# Nanobody design against DNA repair protein RadC

Target, DNA repair protein RadC (possibly a single domain): MKTEKYYSKIGELPKNERPRELLFEHGPEYLSDQQLIAIMLGSGTRGNDVMKLSEAVLEIYQKNPVEIIEPDRFCDIDGLGAAKAAQLSAALEFARRRMMPSTKRISSPADAVPLLFHYASCRKEHFLCISLNGAHEVIAVRVVSIGTLNRTLVHPREVFTDPLADTANGIICAHNHPSGNTEPSREDIELTERLREAGILLGINLLDHLIISETGYYSFLENGLL

Starting nanobody, numbered sequentially along the chain: QVQLVESGGGLVQSGDSLRLSCTASGRTSSLYSMGWYRQAPGKRRELVADIFRGGNTKYADSVKGRFTISRDNTKDTVYLQMNSLKPEDTAVYYCNAKSYFDREEYWGKGTQVTVSS

Backbone model:
């Protein structure tokens, strides 16, 4: 692979630091987002090595948290031409089809948990909200709060502001416990009741509350608490 | 669509046992609870027992200690073991299932249980 005016290449890195070699050795989940993008791009361009191009692509996602697949969004990156934009766009579209082949529709906790799984191992509690339309399709997945949760500070207005703007028909709330224990606390139960009551008043049903971990989940509805 | 088929009802004497079963078919993966209700002549339909997908159970006070609900998730089947039956347990027993997302309830046709003294 070629980079920069000195013809620098990823091949000049030690073998155990090259993105493709790391992928074969440890699997794709071992790599950073930048390293994954670097493999998808394959090489740099004149004046821009592949790691620099990959960083620029990653910054687009950091500024725009929605899925960005259209090649026009990448063509403005200096040194990333139409061919690489098309490569990236095609790879991302194929992955999107394979990762969500059936639909964004939620009919059970098993459909919702994959949308939240990357929060399961977080060291801080993340309180999350999935907005759903009348067909039970996902409108958005949002982080409502981060950090050691004070359940009295997770107020219904913070949870429901964005779902109201979405014209959501219902929501699913979720959070992780850093301990990995999925049993609800008394505070979780009390919060859930407050959110349920607010949802009734606002016409946006609280469909479930999920506590997630790396090993599984707890559903309030499946356990008779909602 | 979910369909529920009950079996196991019949005529028994006071003190006997019966086991009801209910098998669900159709889109059963969305069900979060299944259970049993009963309706005696001239009375309202009342809950007997529920079992939730998470394993928790609920019982009417009148059947606690005598009835046990259980679930075979591999066959989408729930069972109601009814021990120490009394004449006041005489009713039509209906299987019920609740769907996660639509909040719909599904009902079986019912099975008659008659307990003679």
């Amino acid at each position: 692979m070629k980079t920069e005016k000195y013809y620098s290449k990823i091949g000049e890195l030690p073998k155990n630091e090259r993105p493709r070699e790391l992928l074969f050795e440890h699997g794709p989940e071992y790599l950073s987002d930048q390293q994954l993008i670097a493999i998808m791009l394959g090489s740099g361009t004149r004046g821009n090595d592949v790691m620099k191009l990959s960083e620029a692509v990653l910054e687009i996602y950091q500024k725009n948290p929605v899925e960005i697949i259209e090649p026009d969004r990448f063509c403005d990156i200096d040194g990333l031409g139409a061919a690489k934009a098309a490569q990236l766009s095609a790879a991302l579209e194929f992955a999107r089809r394979r990762m969500m082949p059936s639909t964004k529709r939620i009919s059970s906790p098993a459909d919702a948990v994959p949308l939240l799984f990357h929060y399961a191992s977080c060291r801080k509690e993340h309180f999350l909200c999935i907005s759903l339309n009348g067909a039970h399709e996902v409108i958005a997945v949002r982080v409502v709060s981060i950090g050691t949760l004070n359940r009295t500070l997770v107020h219904p207005r913070e949870v429901f502001t964005d779902p109201l703007a979405d014209t959501a028909n219902g929501i699913i709330c979720a959070h992780n416990h850093p301990s990995g224990n999925t049993e609800p606390s008394r505070e979780d139960i009390e919060l859930t009741e407050r959110l349920r009551e607010a949802g009734i008043l606002l016409g946006i049903n609280l469909l479930d509350h999920l506590i997630i971990s790396e090993t599984g989940y707890y559903s309030f509805l499946e356990n008779g608490l909602l | 669509q979910v369909q529920l088929v009950e079996s196991g009802g019949g005529l028994v004497q006071s003190g006997d046992s019966l086991r009801l079963s209910c098998t669900a078919s159709g889109r059963t993966s969305s069900l979060y609870s299944m259970g049993w209700y009963r309706q005696a002549p001239g009375k309202r339909r009342e809950l007997v027992a529920d079992i939730f997908r998470g394993g928790n159970t609920k019982y009417a006070d009148s059947v606690k200690g005598r009835f046990t609900i259980s679930r075979d998730n591999t066959k989408d089947t729930v069972y109601l073991q009814m021990n120490s039956l009394k004449p006041e347990d005489t009713a039509v027993y209906y299987c019920n299932a609740k769907s996660y997302f639509d909040r719909e309830e599904y009902w079986g046709k019912g099975t008659q249980v008659t307990v003679s003294s």

The structures here were modeled, and every effect on binding is a prediction drawn from them rather than a measurement.

## CDR2 and CDR1

Step 1 combined F52Y and K58N in the binder's CDR2 with E104D in CDR3, and was predicted to be neutral. F52 had rested against the target's N223 and G224, and tyrosine kept both while also reaching E222. N58 gave up the hydrogen bond that K58 had made to the target's G224 backbone. Position 104 had no lasting contact with either side chain. The starting design remained the running best.

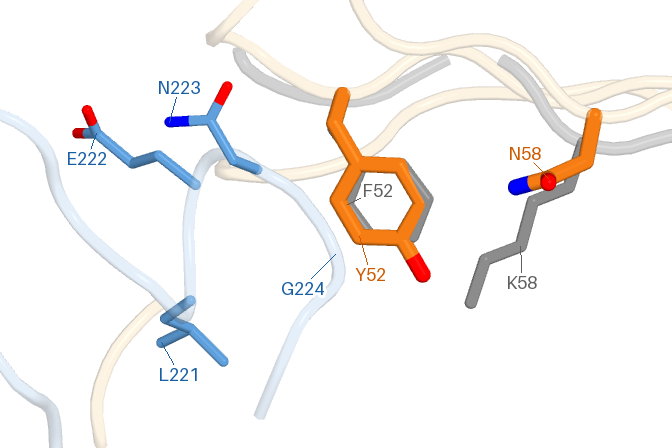
F52Y and K58N near target residues L221 to G224, with old side chains gray, new ones orange and the target's residues blue. Dashes in these pictures mark polar contacts in a single prediction; a bond that most other predictions lack is treated as absent in the text.

Step 2 introduced S30L in CDR1, and predicted affinity rose sharply. Serine had only grazed the target's S107, whereas the larger leucine packed against it. The binder's F101 also gained contacts with the target's S108, P109 and D208 while leaving H136. Binder R53 lost its salt bridge to target E222, and binder Y100 came away from S107. The benefit may have come partly from a better seating of CDR3, beyond leucine's own contact. This design became the running best.

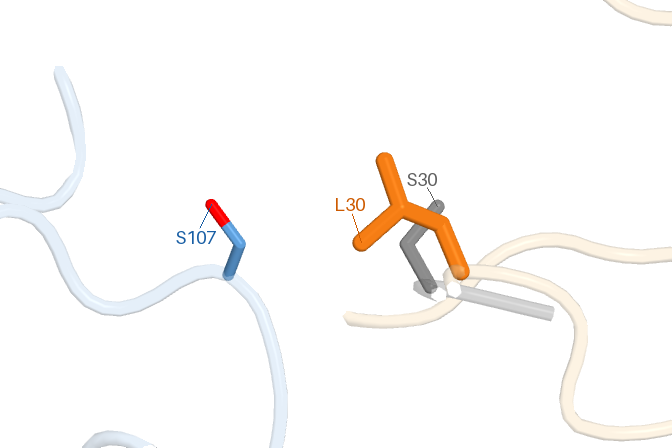
S30L beside the target's S107.

## CDR3 position 101 and CDR2 position 58

In step 3, F101M in CDR3 scored below the running best. The phenylalanine had covered a broad patch of the target: I106, S107, S108, P109, I172, L207, D208 and L221. Methionine retained only I106, S107 and L207, adding contact and a backbone hydrogen bond with H136. Next door, the binder's Y100 traded its hydrogen bond to target E222 for one to D208. A slim, flexible chain probably filled this largely nonpolar patch less well than a flat ring.

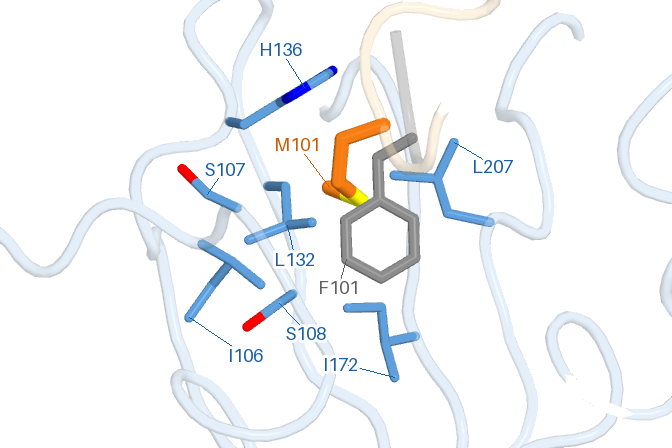
F101M among target residues including I106, S107, H136, I172 and L207.

Step 4 tested K58N alone, and predicted affinity held level. The lysine's hydrogen bond to the target's G224 backbone disappeared, and asparagine found no stable partner. That bond therefore seemed to contribute little, perhaps because water could satisfy the same groups. The running best kept K58.

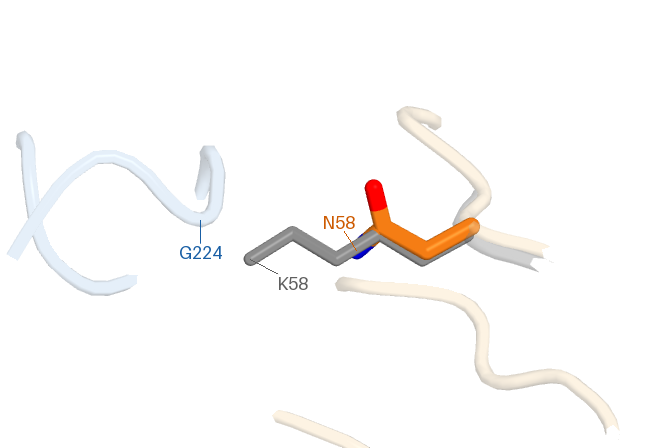
K58N near the target's G224.

## Across the three CDRs

Step 5 made Y32K, G54N and F101Y together, one in each CDR, and the predicted effect was negative. K32 lay against the target's L221, as Y32 had. N54 hydrogen-bonded to the target's E222 backbone and N223, replacing the glycine's backbone-to-backbone bond with E222. Y101 kept the phenylalanine's contacts and added a hydrogen bond to target D208. Elsewhere, the binder's F52, R53 and N56 each lost an interaction with the target's E222 to G224 stretch. This loosening of CDR2 may have mattered, but the step could not single out a substitution. None was kept.

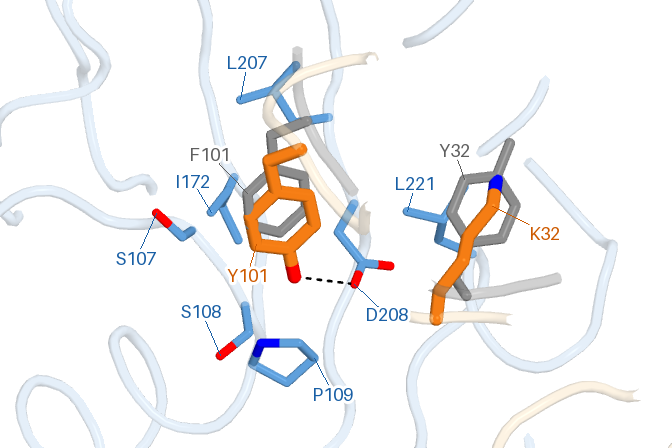
F101Y and Y32K with target residues including S107, P109, L207, D208 and L221.

F52Y on its own, in step 6, was predicted to be neutral. As in step 1, the ring stayed on the target's N223 and G224 and extended to E222. The extra hydroxyl was accommodated without evident benefit, so F52 stayed.

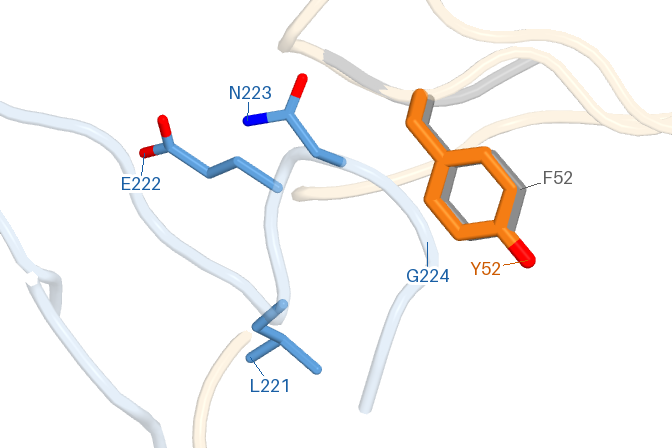
F52Y alongside the target's L221, E222, N223 and G224.

Step 7 brought together L31I in CDR1 with K98R and D102S in CDR3, and was predicted to be beneficial. Positions 31 and 98 had no persistent contact with the target before or after, and position 102 only brushed the target's H136 as either aspartate or serine. The contacts did not explain the gain. A shift in loop shape or the removal of a negative charge could have contributed, but no substitution was tested separately. All three entered the running best.

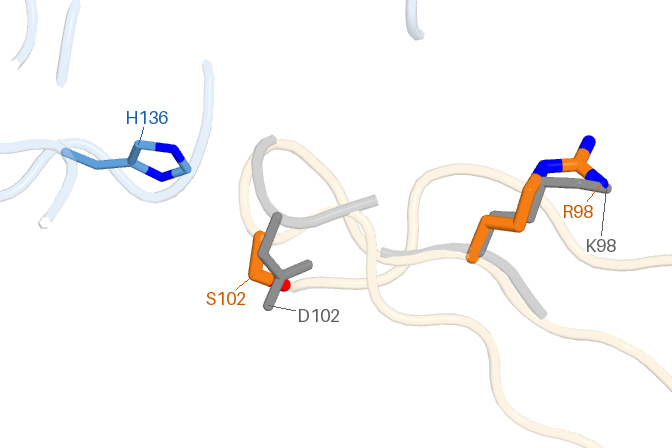
D102S and K98R, shown with the target's H136.

## CDR2 and accompanying CDR1 and CDR3 positions

Step 8 changed CDR2 with F52L, G54S and K58R, and predicted affinity fell. L52 touched the target's E222 instead of G224, where the phenylalanine had rested. S54 preserved the backbone pairing with target E222, added another hydrogen bond to that backbone and packed against N223. R58 did not maintain the lysine's bond to G224. CDR2 thus lost two holds on the target's G224. Since the bond from position 58 had appeared dispensable, losing the ring at 52 was a plausible but unproven cause. The running best was unchanged.

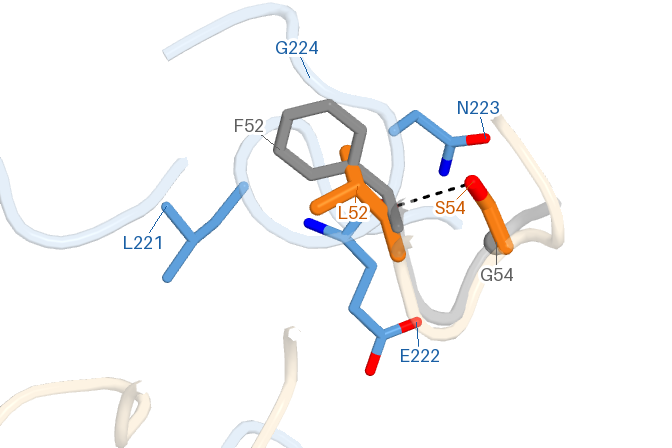
F52L and G54S beside target residues L221 to G224.

For F52T, K58R and Y100D in step 9, the predicted effect was strongly negative. The complex could not be modeled with confidence, so the new contacts were unknown. The substitutions removed the ring at 52 and the lysine at 58, both of which had met the target's G224. They also removed Y100, which had lain against the target's S108, P109 and E222 and hydrogen-bonded to E222. An aspartate near that glutamate might have been repelled, although its share of the loss could not be separated. The variant was dropped.

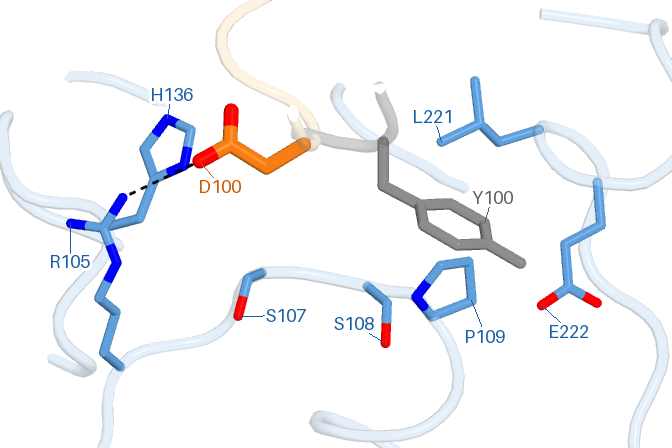
Y100D with target residues including S107, S108, P109, L221 and E222.

Step 10, with L30G, F52G and G54N, scored far below the running best. Again, no reliable binding arrangement emerged. Beforehand, L30 had been in only light contact with the target's S107, F52 had packed against G224, and G54 had paired with the E222 backbone. Replacing two bulky residues with glycine would be expected to remove packing surface and make the loops more flexible, but the responsible substitution remained uncertain. None was carried forward.

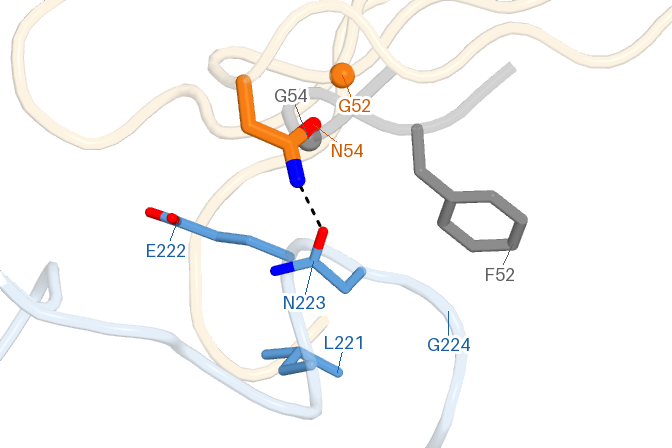
G54N and F52G near the target's L221, E222, N223 and G224.

## The aromatic positions

Step 11 made the single substitution F101N, which was predicted to be strongly deleterious. Asparagine lost the whole patch that phenylalanine had covered and merely skimmed the target's H136. The binder's R53 regained its salt bridge to target E222, and Y100 picked up target S107 and L221, but these did not compensate. A small polar amide was probably a poor partner for the target's I106, P109, I172 and L207. The loss exceeded that with methionine, which had retained part of the patch.

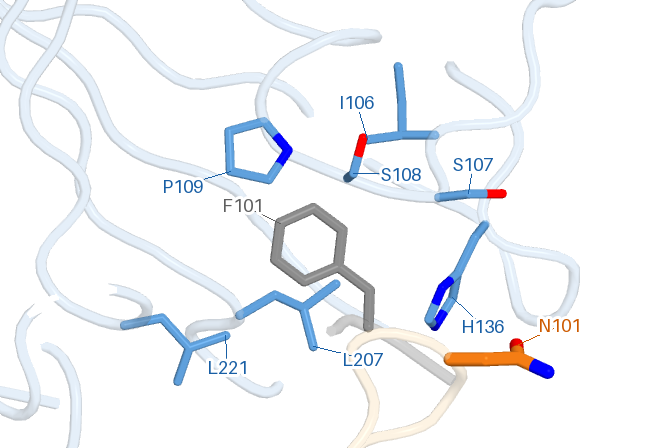
F101N with target residues including I106, P109, H136, L207 and L221.

Step 12 returned to F52Y, now alongside the step 7 substitutions, and the predicted effect was again negligible. Phenylalanine had contacted the target's G224, and tyrosine contacted both N223 and G224. The two rings appeared interchangeable, and the running best retained F52.

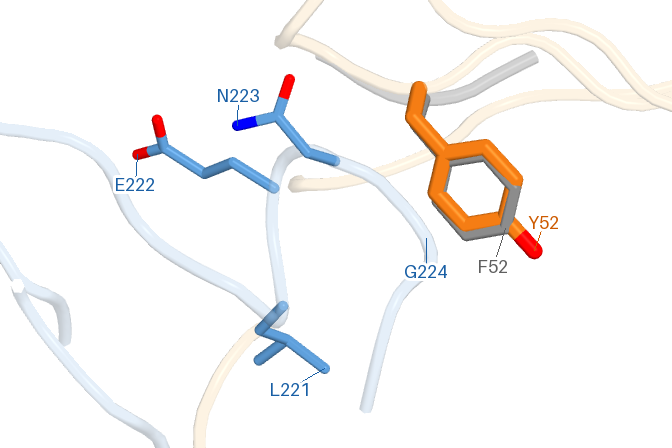
F52Y next to target residues L221 to G224.

With Y100L in step 13, predicted affinity fell steeply. Leucine still packed against the target's S108 and P109 and also touched L221, but it lost the tyrosine's packing and hydrogen bond with E222. The return of the salt bridge from binder R53 to target E222 did not make up for this. Nonpolar bulk alone seemed insufficient: tyrosine could lie against the proline while offering a hydroxyl to the glutamate. Y100 was retained.

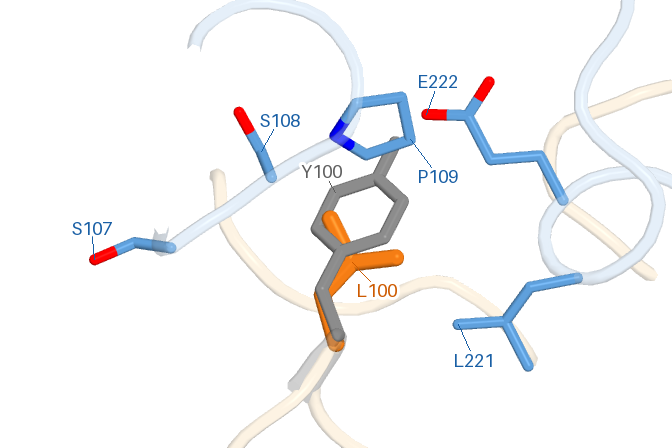
Y100L among the target's S107, S108, P109, L221 and E222.

Y32L in CDR1, tested in step 14, scored far below the running best. Leucine kept the tyrosine's contact with the target's L221 and added E222, while the binder's K58 lost its bond to the G224 backbone. These changes did not account for so large a drop, especially as K58N had been neutral. The ring may have fitted L221 better or supported neighboring binder loops. Y32 stayed in place.

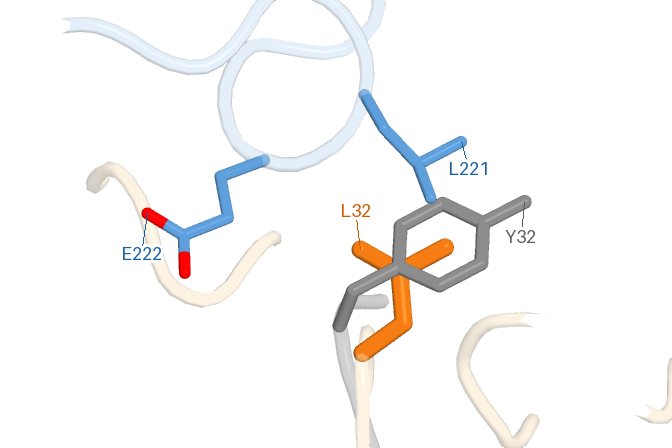
Y32L against the target's L221 and E222.

Step 15 tested F101Y alone, and the predicted effect was positive. Tyrosine preserved all of the phenylalanine's packing, and added a hydrogen bond to the target's D208 and a backbone-to-backbone bond with S107. The ring apparently continued to fill the patch, while its hydroxyl suited the acidic strand residue D208. This suggested that the loss in step 5 had come from Y32K, G54N or their combination, although the background had since changed. F101Y joined the running best.

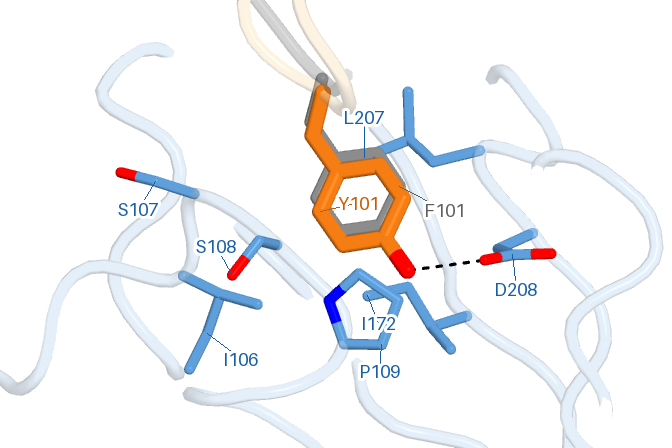
F101Y with the target's I106, S107, S108, P109, I172, L207 and D208.

## CDR2 position 54

In step 16, G54R left predicted affinity essentially unchanged. Arginine kept the backbone pairing with the target's E222 and packed against E222 and N223, and the binder's N56 also gained packing with N223. The position evidently had room for a long side chain, so glycine did not appear essential, but the added contacts brought no clear gain. G54 was kept.

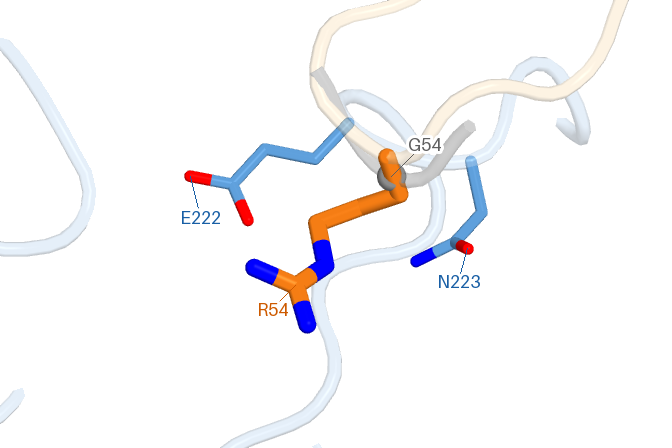
G54R beside the target's E222 and N223.

## The resulting design

The best design overall came from step 15 and carried S30L, L31I, K98R, F101Y and D102S. It scored far above the starting nanobody, and its interface was predicted with confidence.

Final sequence: QVQLVESGGGLVQSGDSLRLSCTASGRTSLIYSMGWYRQAPGKRRELVADIFRGGNTKYADSVKGRFTISRDNTKDTVYLQMNSLKPEDTAVYYCNARSYYSREEYWGKGTQVTVSS

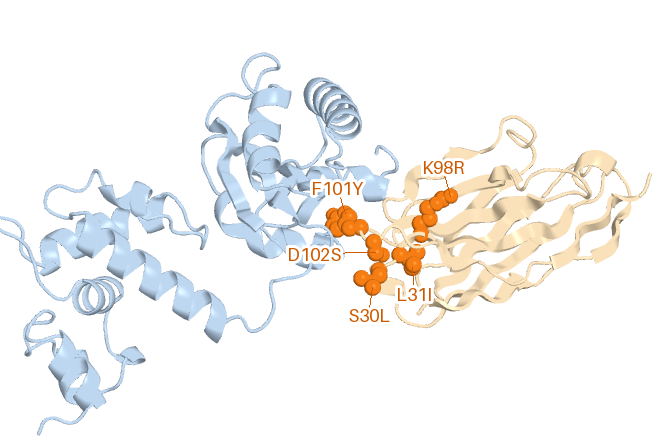
The whole final complex, with the target pale blue, the binder pale orange and the side chains that differ from the start as orange spheres.

## What RadC wants from a binder

The predictions favored a pair of tyrosines in the binder's CDR3. Position 101 needed an aromatic ring across the target's I106 to P109, I172, L207 and L221, ideally with a hydroxyl for D208. Position 100 favored a tyrosine spanning the target's P109 and E222. In CDR1, the models preferred Y32 against target L221 and leucine over serine at 30, near target S107. I31, R98 and S102 were favored as a set, for reasons that remained unclear.

The binder's CDR2 followed the target's E222 to G224, largely through hydrogen bonds to the backbone, and binder R103 similarly held the backbone of target L207. Either phenylalanine or tyrosine suited position 52, while arginine at 54 and asparagine at 58 were tolerated.

The predictions argued against leucine at binder position 32 or 100, and against methionine or asparagine at 101. Removing the ring at 52 also looked risky, though it was only tried with other substitutions. Extra contacts, or a restored salt bridge to the target's E222, did not make up for a lost aromatic side chain in these models.